# A nanobody against a DUF779 protein, variant by variant

The target is a DUF779 domain-containing protein from Bacillota: MNNVVNFKMILEINQLLKQNNIEYSIHGVGGCTCCGLELRQEGKSYPTDKILEVINGYLKNHWIYVQENKYQPGFLTIHSKFDKNP

The starting binder is a 123-residue nanobody: QVQLVETGGGLVQAGGSLRLSCVASGGTVSIDTMGWFRQAPGKERDFVAGINWDDGSTYYQDSVKGRFTISRDNAKNTVYLQMNSLKPEDTAVYYCKADLYDKYRGTPGDSVWGRGTLVTVSS

Computed backbone of the complex, before any changes:
Amino acid sequence: MNNVVNFKMILEINQLLKQNNIEYSIHGVGGCTCCGLELRQEGKSYPTDKILEVINGYLKNHWIYVQENKYQPGFLTIHSKFDKNP
Amino acid sequence: QVQLVETGGGLVQAGGSLRLSCVASGGTVSIDTMGWFRQAPGKERDFVAGINWDDGSTYYQDSVKGRFTISRDNAKNTVYLQMNSLKPEDTAVYYCKADLYDKYRGTPGDSVWGRGTLVTVSS
Repeated sequence: MNNVVNFKMILEINQLLKQNNIEYSIHGVGGCTCCGLELRQEGKSYPTDKILEVINGYLKNHWIYVQENKYQPGFLTIHSKFDKNP
Repeated sequence: QVQLVETGGGLVQAGGSLRLSCVASGGTVSIDTMGWFRQAPGKERDFVAGINWDDGSTYYQDSVKGRFTISRDNAKNTVYLQMNSLKPEDTAVYYCKADLYDKYRGTPGDSVWGRGTLVTVSS
């Protein structure tokens, strides 16, 4: 069970964003894949909900998903579909 | 206000089978993922099995692979857990969980839990 977005996954997600003509990229915060992800705008503005839909479509096969932190725009928190907490 | 209701628990002899059902009701919300967890006396709640609602892909805890099968009926907003070859260590309260999709955020949002159904496996 993997609830971390590793560097291979980051590369594959960024290629998927490029393939979808989404001029954004994701990066590990502080050089670590366990602390969350930075969503960085590289070009034209694009709706965040649509960007996350593409990213979470990729992550579905890994049983995790990301959400944008409501207090820190551009910061994505990583969540497991196996979270047992109510 | 989505509610989850589990049914199908009970007392069964080791080697027997049970089928659990979980019905989601109380709205038109989109389900992203449903799954089963269990909590044995004195232990933490643990993942058992999950199913992605859109494509039906499944994932199982190693200890139940080959014995348990999760399935869904999208028309009834229902997930099932077929439990075969039951062992005393499968004794637990079984909980249904649904992760609800938030189309405005493009991500799963809230999770909902059922109240649980007790499964007791005697030797």

The target site comprises helical residues from Asp49 to Asn61, a strand at Tyr65 to Gln67, and loop residues Met1, Trp63 and Lys81 to Pro86. The binder's CDR3 meets the helical and strand residues, CDR2 meets target Lys60 and Trp63, and CDR1 and the framework cover the target's C-terminal loop. Numbering runs sequentially along each chain and follows no antibody scheme.

All structures and binding effects here are computed, and none is measured. Every mutation is in the binder, and each variant is compared with the template, the best design so far.

## 1. Ile51→Leu/Ser57→Asn

Problem: Both original CDR2 residues only graze target Trp63. Is the variant's predicted binding better, worse or the same?

Solution: About the same, so the template stays. Leu51 remains peripheral, while Asn57 hydrogen-bonds to target Asn61. Salt bridges form and break elsewhere, and the exchanges may cancel.

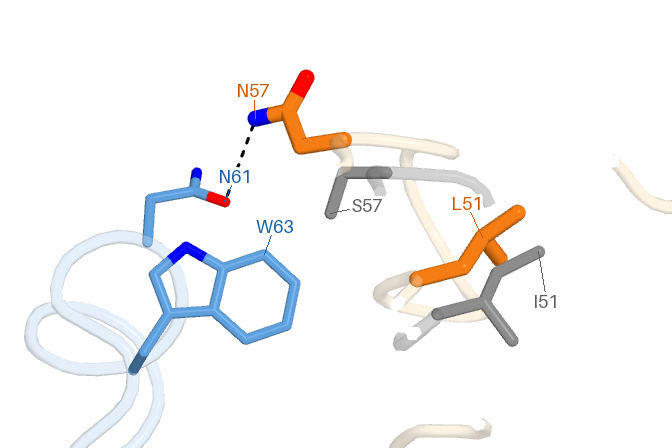
Ile51→Leu/Ser57→Asn near target Asn61 and Trp63, with old side chains gray, new ones orange and target residues blue. The close-ups each come from a single predicted structure, whose polar contacts are dashed; the text counts only contacts that most of the models share.

## 2. Lys97→Asp/Tyr101→Phe

Problem: In CDR3, Lys97 hydrogen-bonds to the backbone of target Asp83, and Tyr101 brushes target Glu53. Assume both are mutated. Is binding predicted to drop?

Solution: Yes, steeply, and the variant is discarded. No reliable bound structure emerges. Aspartate cannot donate lysine's hydrogen bond and would put negative charge near target Asp83, making it the likelier cause, though neither mutation is tested alone.

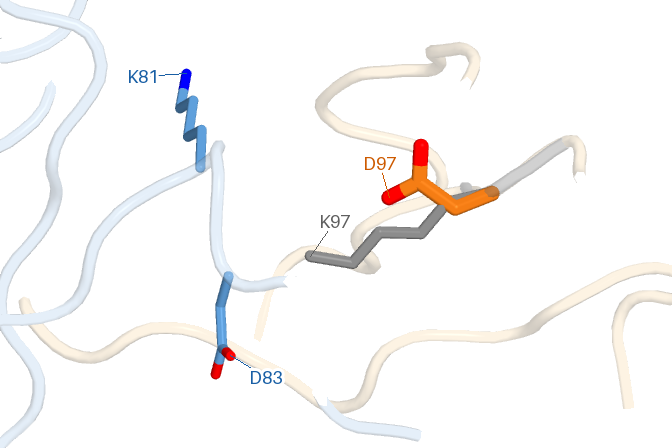
Lys97→Asp near target Lys81 and Asp83, with the variant laid onto the earlier design's pose.

## 3. Asn52→Gln/Tyr101→Trp

Problem: Asn52 in CDR2 lies against target Lys60 and Trp63 and hydrogen-bonds to target Lys81. Tyr101 skims target Glu53. Does this variant enhance predicted binding?

Solution: Yes, and it becomes the template. Gln52 keeps the packing and hydrogen-bonds to the backbone of target Lys60 instead of to Lys81. Trp101 lightly touches target Glu53 and Asn56. The longer amide and broader ring may fit better, but their contributions cannot be separated.

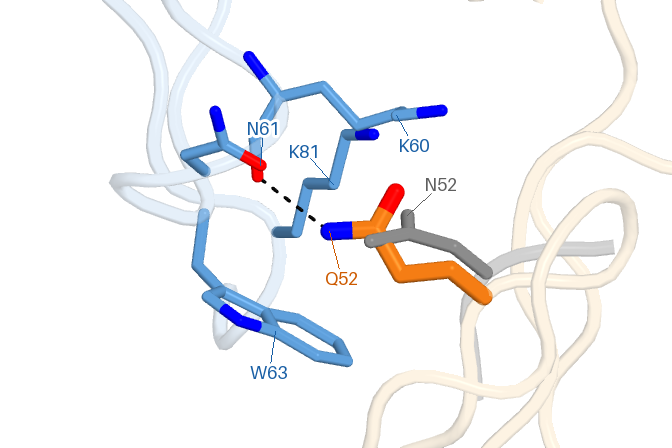
Asn52→Gln among target Lys60, Asn61, Trp63 and Lys81.

## 4. Thr107→Asn/Pro108→Gln

Problem: In CDR3, Thr107 hydrogen-bonds to target Asn56 and the Val66 backbone and packs against target Gln67. Pro108 rests on target Tyr65, with a backbone hydrogen bond to Gln67. Is the variant predicted to bind more tightly?

Solution: No, less tightly, so the template stands. Gln108 keeps proline's contacts and adds target Lys81. Asn107 packs against target Leu52 and Gln67 but makes neither of threonine's hydrogen bonds, a plausible source of the loss.

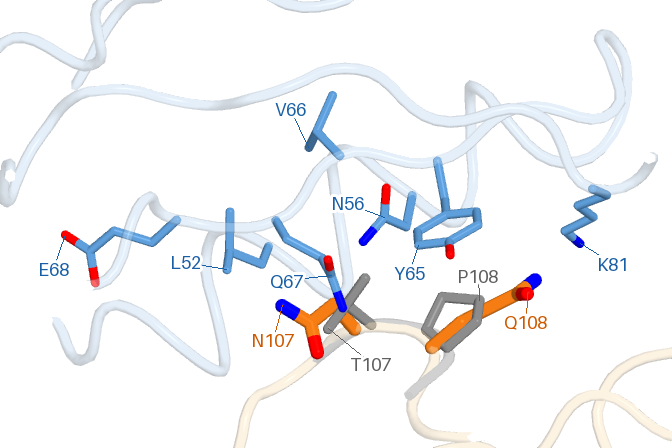
Thr107→Asn/Pro108→Gln beside target Leu52, Asn56, Tyr65, Val66 and Gln67.

## 5. Gly50→Phe/Tyr59→Trp

Problem: In CDR2, Gly50 hardly reaches target Trp63, while Tyr59 sits against target Trp63 and Phe82. Does the variant weaken the modelled interaction?

Solution: Yes, greatly, and it is dropped. Phe50 packs against target Trp63, Lys81 and Phe82, and Trp59 against target Met1, Trp63 and Phe82. However, binder Gly106 and Thr107 lose hydrogen bonds. Enlarging two residues on one patch may push CDR3 out of register.

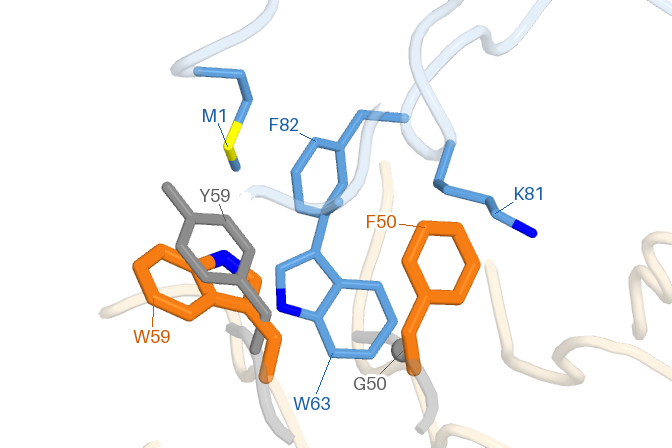
Gly50→Phe/Tyr59→Trp against target Met1, Trp63, Lys81 and Phe82.

## 6. Asp99→Leu/Tyr104→Ser

Problem: In CDR3, Asp99 has only slight contact with target Lys81, as does Tyr104 with target Asp49. Would the variant be expected to disrupt binding?

Solution: No, predicted binding improves, and this is the new template. Leu99 packs against target Tyr65 and Lys81, although binder Thr33 loses its hold on Lys81. Ser104 stays marginal. Leucine probably suits the aromatic ring and lysine's hydrocarbon stem, though the gain belongs to the pair.

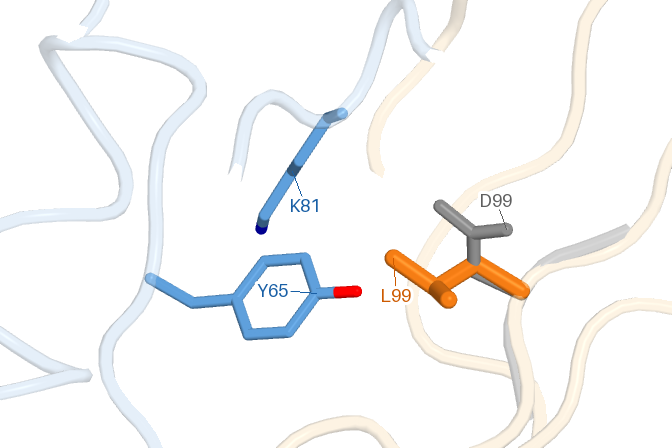
Asp99→Leu beside target Tyr65 and Lys81.

## 7. Thr33→Glu/Tyr59→Phe

Problem: Thr33 in CDR1 now leans on target Trp63, and Tyr59 on target Met1, Trp63 and Phe82. Is the variant's predicted binding better, worse or the same?

Solution: Much the same, and the template is kept. Glu33 adds packing against target Lys81 but no salt bridge. Phe59 retains tyrosine's contacts, suggesting that the ring matters more than the hydroxyl.

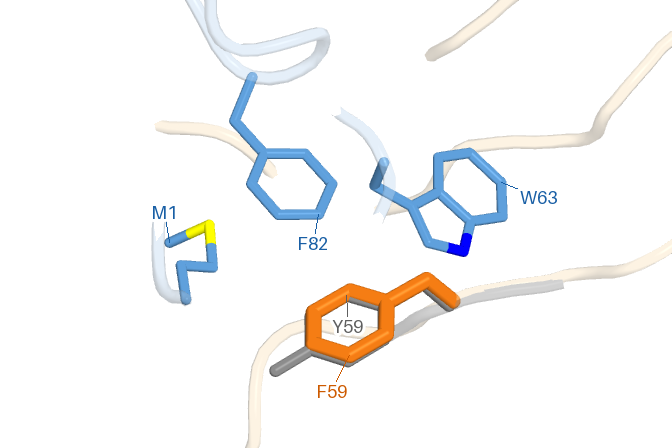
Tyr59→Phe against target Met1, Trp63 and Phe82.

## 8. Gly50→Ala/Arg105→Lys

Problem: Gly50 grazes target Trp63, and Arg105 in CDR3 brushes target Asp49, Leu52 and Gln67. Suppose both mutations are made. Is binding predicted to drop?

Solution: No, it stays level, and the template remains. Ala50 packs against target Trp63, and Lys105 keeps a positive charge near target Asp49. Binder Thr107 loses its hydrogen bonds without evident cost, so those bonds alone do not decide the outcome.

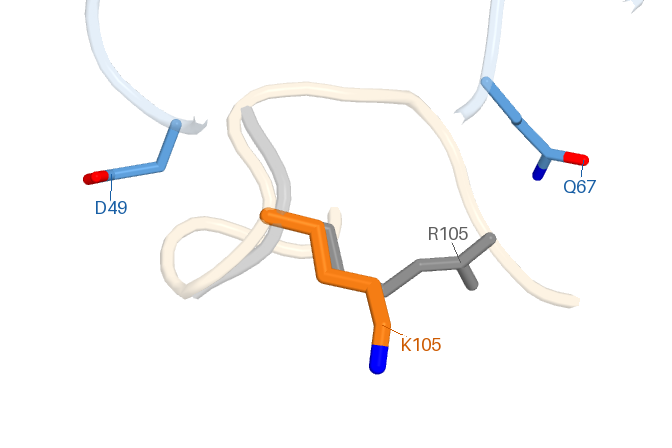
Arg105→Lys near target Asp49 and Gln67.

## 9. Ile51→Tyr/Ser57→Gly

Problem: Ile51 and Ser57 still lie at the fringe of target Trp63. Is computed binding enhanced by this variant?

Solution: No, it is essentially unaltered, and neither mutation is kept. Both new residues just skim target Trp63. These positions seem too peripheral for size to matter much.

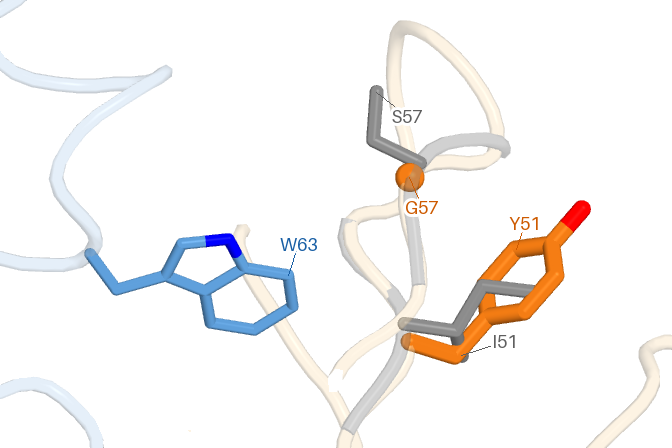
Ile51→Tyr/Ser57→Gly near target Trp63.

## 10. Thr33→Tyr

Problem: Thr33 rests against target Trp63. Is the tyrosine variant predicted to bind more tightly?

Solution: No, about as tightly, so threonine stays. Tyr33 packs against target Trp63 and Lys81 and hydrogen-bonds to the Lys81 backbone. Binder Trp101 loses its packing on target Glu53, which may offset the additions.

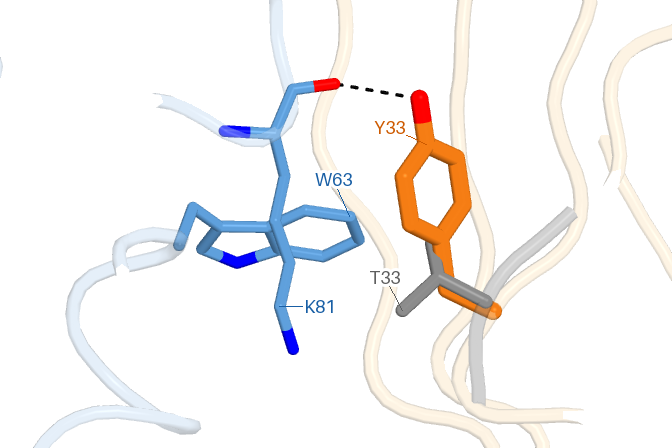
Thr33→Tyr beside target Trp63 and Lys81.

## 11. Asp54→Glu/Thr107→Leu

Problem: Asp54 in CDR2 packs against target Lys60 and forms a salt bridge with it. Thr107 engages target Asn56, Val66 and Gln67. Does the variant weaken the predicted interaction?

Solution: Yes, severely, and it is set aside. Glu54 preserves the salt bridge, but Leu107 packs only against target Leu52, and binder Gly106 loses its bond to target Asn56. Leucine, bulkier and lacking a hydroxyl, probably unseats this stretch of CDR3.

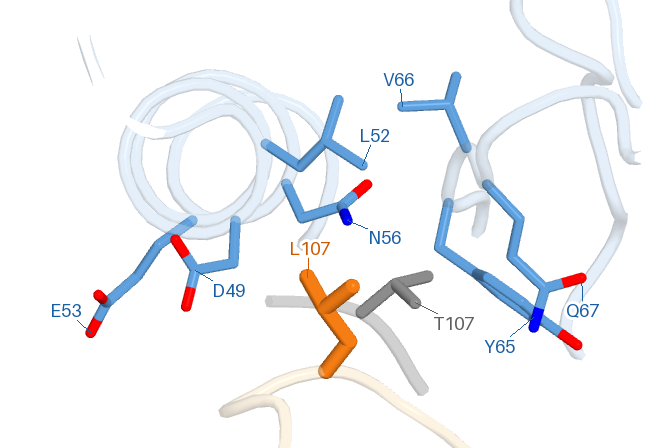
Thr107→Leu near target Leu52, Asn56, Val66 and Gln67.

## 12. Pro108→Ile

Problem: Pro108 lies on target Tyr65, and its backbone hydrogen-bonds to target Gln67. Would isoleucine disrupt modelled binding?

Solution: No, it enhances it, and the variant becomes the template. Ile108 keeps both contacts. Elsewhere in the binder, Thr33 regains target Lys81 and Trp101 packs against target Asn56, while Leu99 leaves target Tyr65. A branched hydrophobic side chain may cover the tyrosine well while freeing the loop from proline's constraint.

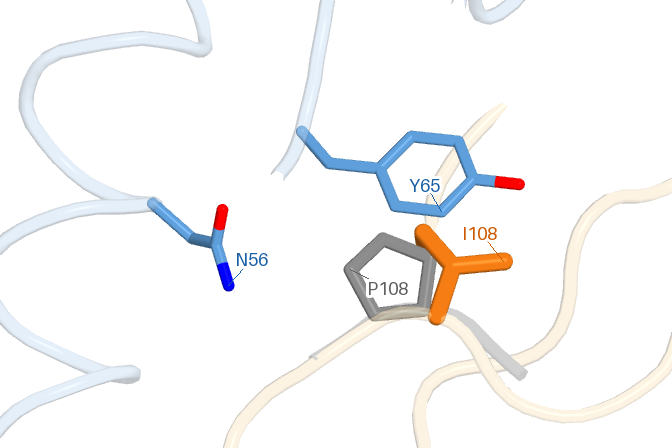
Pro108→Ile beside target Asn56 and Tyr65.

## 13. Tyr59→Lys/Gly106→Glu

Problem: Tyr59 packs against target Trp63 and Phe82. Gly106 in CDR3 hydrogen-bonds through its backbone to target Asn56 and the Glu53 backbone. Is the variant's predicted binding better, worse or the same?

Solution: Far worse, so the template holds. Lys59 still reaches both aromatics, but Glu106 loses the hydrogen bonds and merely brushes target Asp49 and Lys50. An acidic side chain likely prevents close approach to this acidic helix, and losing the ring at 59 may also hurt.

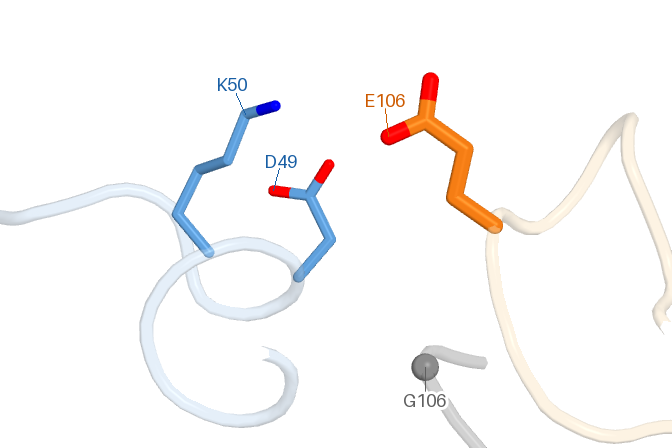
Gly106→Glu near target Asp49 and Lys50, with the old binder laid onto the new pose.

## 14. Arg105→Asp

Problem: Arg105 only lightly touches target Asp49, Leu52 and Gln67. Assume aspartate replaces it. Is binding predicted to drop?

Solution: Yes, sharply, so arginine stays. Asp105 grazes only target Asp49, and binder Thr33 and Trp101 lose contacts. Since lysine is tolerated here, charge is the likely explanation: repulsion from target Asp49 needs little direct contact.

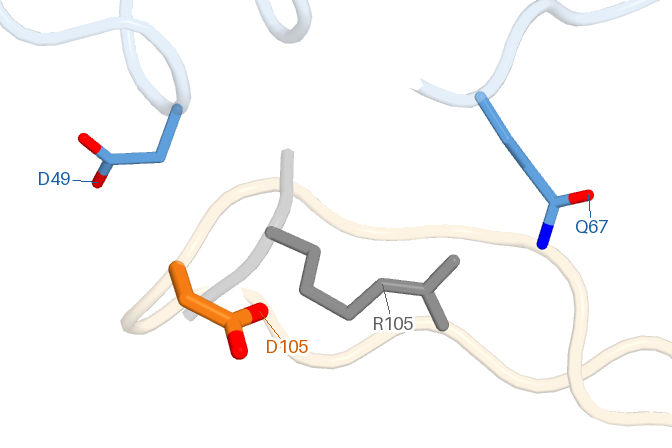
Arg105→Asp near target Asp49 and Gln67.

## 15. Ser104→Met

Problem: Ser104 sits just within reach of target Asp49. Does methionine enhance predicted binding?

Solution: No, it is essentially unchanged, and serine stays. Met104 is equally marginal and no other contact shifts, so the side chain probably points mostly into solvent.

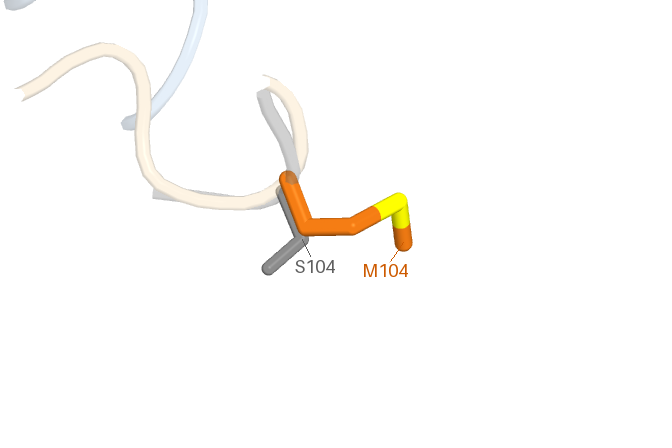
Ser104→Met, with no target residue close enough to be drawn.

## 16. Thr107→Gln

Problem: Thr107 hydrogen-bonds to target Asn56 and Val66 and rests against target Gln67. Is the glutamine variant expected to bind more tightly?

Solution: No, less tightly, and threonine is retained. Gln107 instead packs against target Leu52 and hydrogen-bonds to the target's Glu68 backbone. Binder Trp101 and Gly106 lose contacts with the helix. This single mutation suggests that polarity is not enough and threonine's compact shape matters.

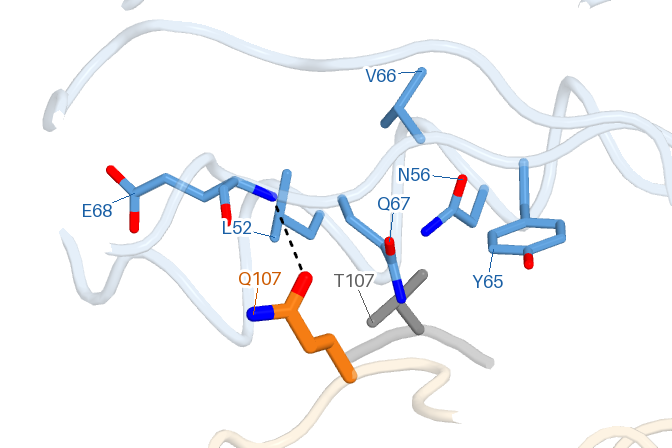
Thr107→Gln among target Leu52, Asn56, Val66, Gln67 and Glu68.

## 17. Thr58→Arg/Thr107→Pro

Problem: Thr58 in CDR2 skims target Trp63, while Thr107 bridges target Asn56 and Val66. Does the variant weaken the computed interaction?

Solution: Yes, drastically, and it is rejected. Arg58 remains peripheral. Pro107 packs only against target Leu52, and binder Gly106 loses both hydrogen bonds. Proline donates no hydrogen bond and restricts the backbone, so it is the likelier cause.

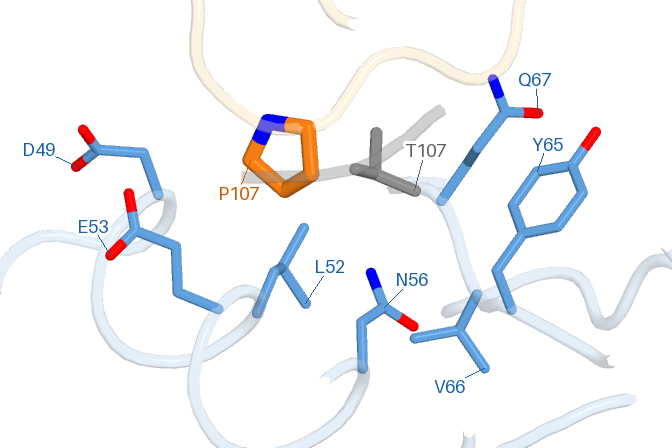
Thr58→Arg/Thr107→Pro, showing position 107 near target Leu52, Glu53, Asn56 and Val66.

## 18. Gly50→Trp/Ser111→Ala

Problem: Gly50 scarcely touches target Trp63, and Ser111 in CDR3 brushes target Pro86. Would the variant disrupt predicted binding?

Solution: No, binding looks undisturbed, and the template is unchanged. Trp50 packs against target Trp63, Lys81 and Phe82 and hydrogen-bonds to the Lys81 backbone. Ala111 has no lasting contact. The added contacts bring no clear gain, but they suggest that variant 5 suffers from Trp59 or the combination, more than from bulk at 50 alone.

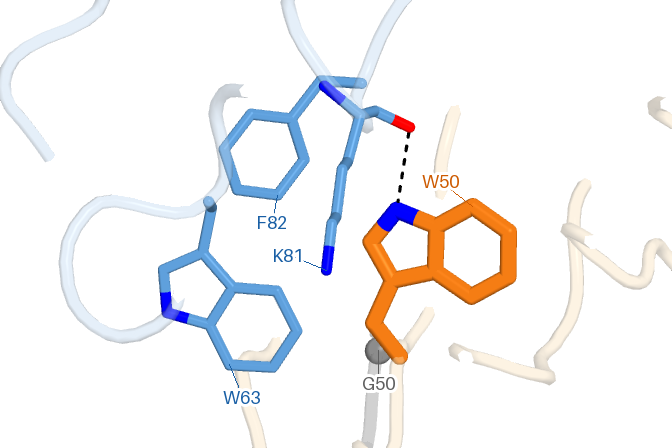
Gly50→Trp against target Trp63, Lys81 and Phe82.

## 19. Tyr59→Arg/Leu99→Ile

Problem: Tyr59 lies against target Trp63 and Phe82, and Leu99 against target Lys81. Is the variant's predicted binding better, worse or the same?

Solution: Much worse, so the template stays. Arg59 keeps both partners and Ile99 adds target Tyr65, but binder Gly106 loses both hydrogen bonds. A cation may suit the aromatic patch poorly, or isoleucine's branching may shift CDR3. The contacts do not settle which.

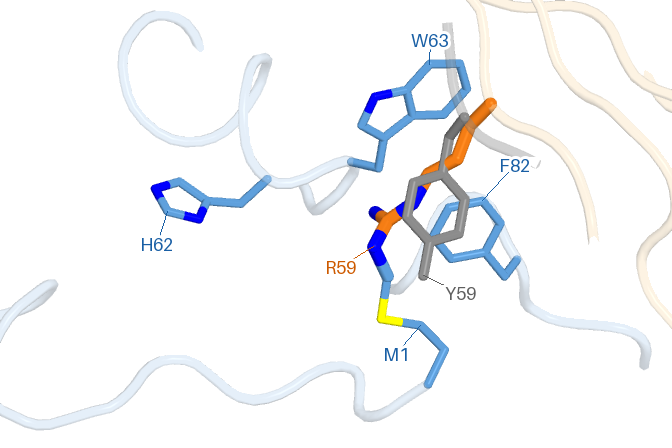
Tyr59→Arg near target Met1, His62, Trp63 and Phe82.

## The final design and what the target wants

The best design is variant 12, which carries Asn52→Gln/Asp99→Leu/Tyr101→Trp/Tyr104→Ser/Pro108→Ile. It has a confidently modelled interface and is predicted to bind far better than the starting nanobody.

Its sequence is: QVQLVETGGGLVQAGGSLRLSCVASGGTVSIDTMGWFRQAPGKERDFVAGIQWDDGSTYYQDSVKGRFTISRDNAKNTVYLQMNSLKPEDTAVYYCKALLWDKSRGTIGDSVWGRGTLVTVSS

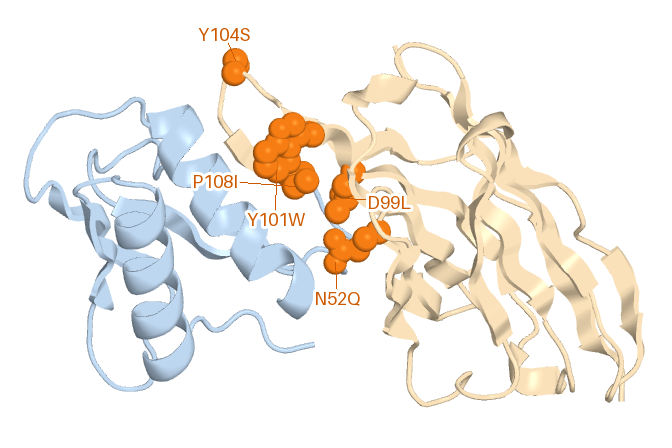
The final complex, with the target pale blue, the binder pale orange and side chains that differ from the start as orange spheres.

The predictions favor a CDR3 that fits closely against the target's helix and strand. That means glycine at binder position 106, threonine at 107 to bridge target Asn56 and Val66, isoleucine at 108 over target Tyr65, and a positive charge at 105 near target Asp49. Binder Leu99, Trp101 and Gln52 also belong to the favored design, although each arrives in a pair of mutations.

Around this core, the modelled interface uses a tyrosine or phenylalanine at binder position 59 against target Trp63 and Phe82, and binder Lys97 on the backbone of target Asp83. Binder Asp32, Glu44 and Asp54 pair with target Lys81, Lys84 and Lys60, respectively, while binder Phe37, Phe47 and Trp113 cover the target's C-terminal loop. Binder positions 33, 50, 51, 57 and 104 accept some variation with little predicted benefit.

The predictions argue most directly against an acid at binder position 105 and against replacing Thr107. On the weaker evidence of paired mutations, they also disfavor acids at 97 and 106, cations at 59, and large rings added at 50 and 59 together.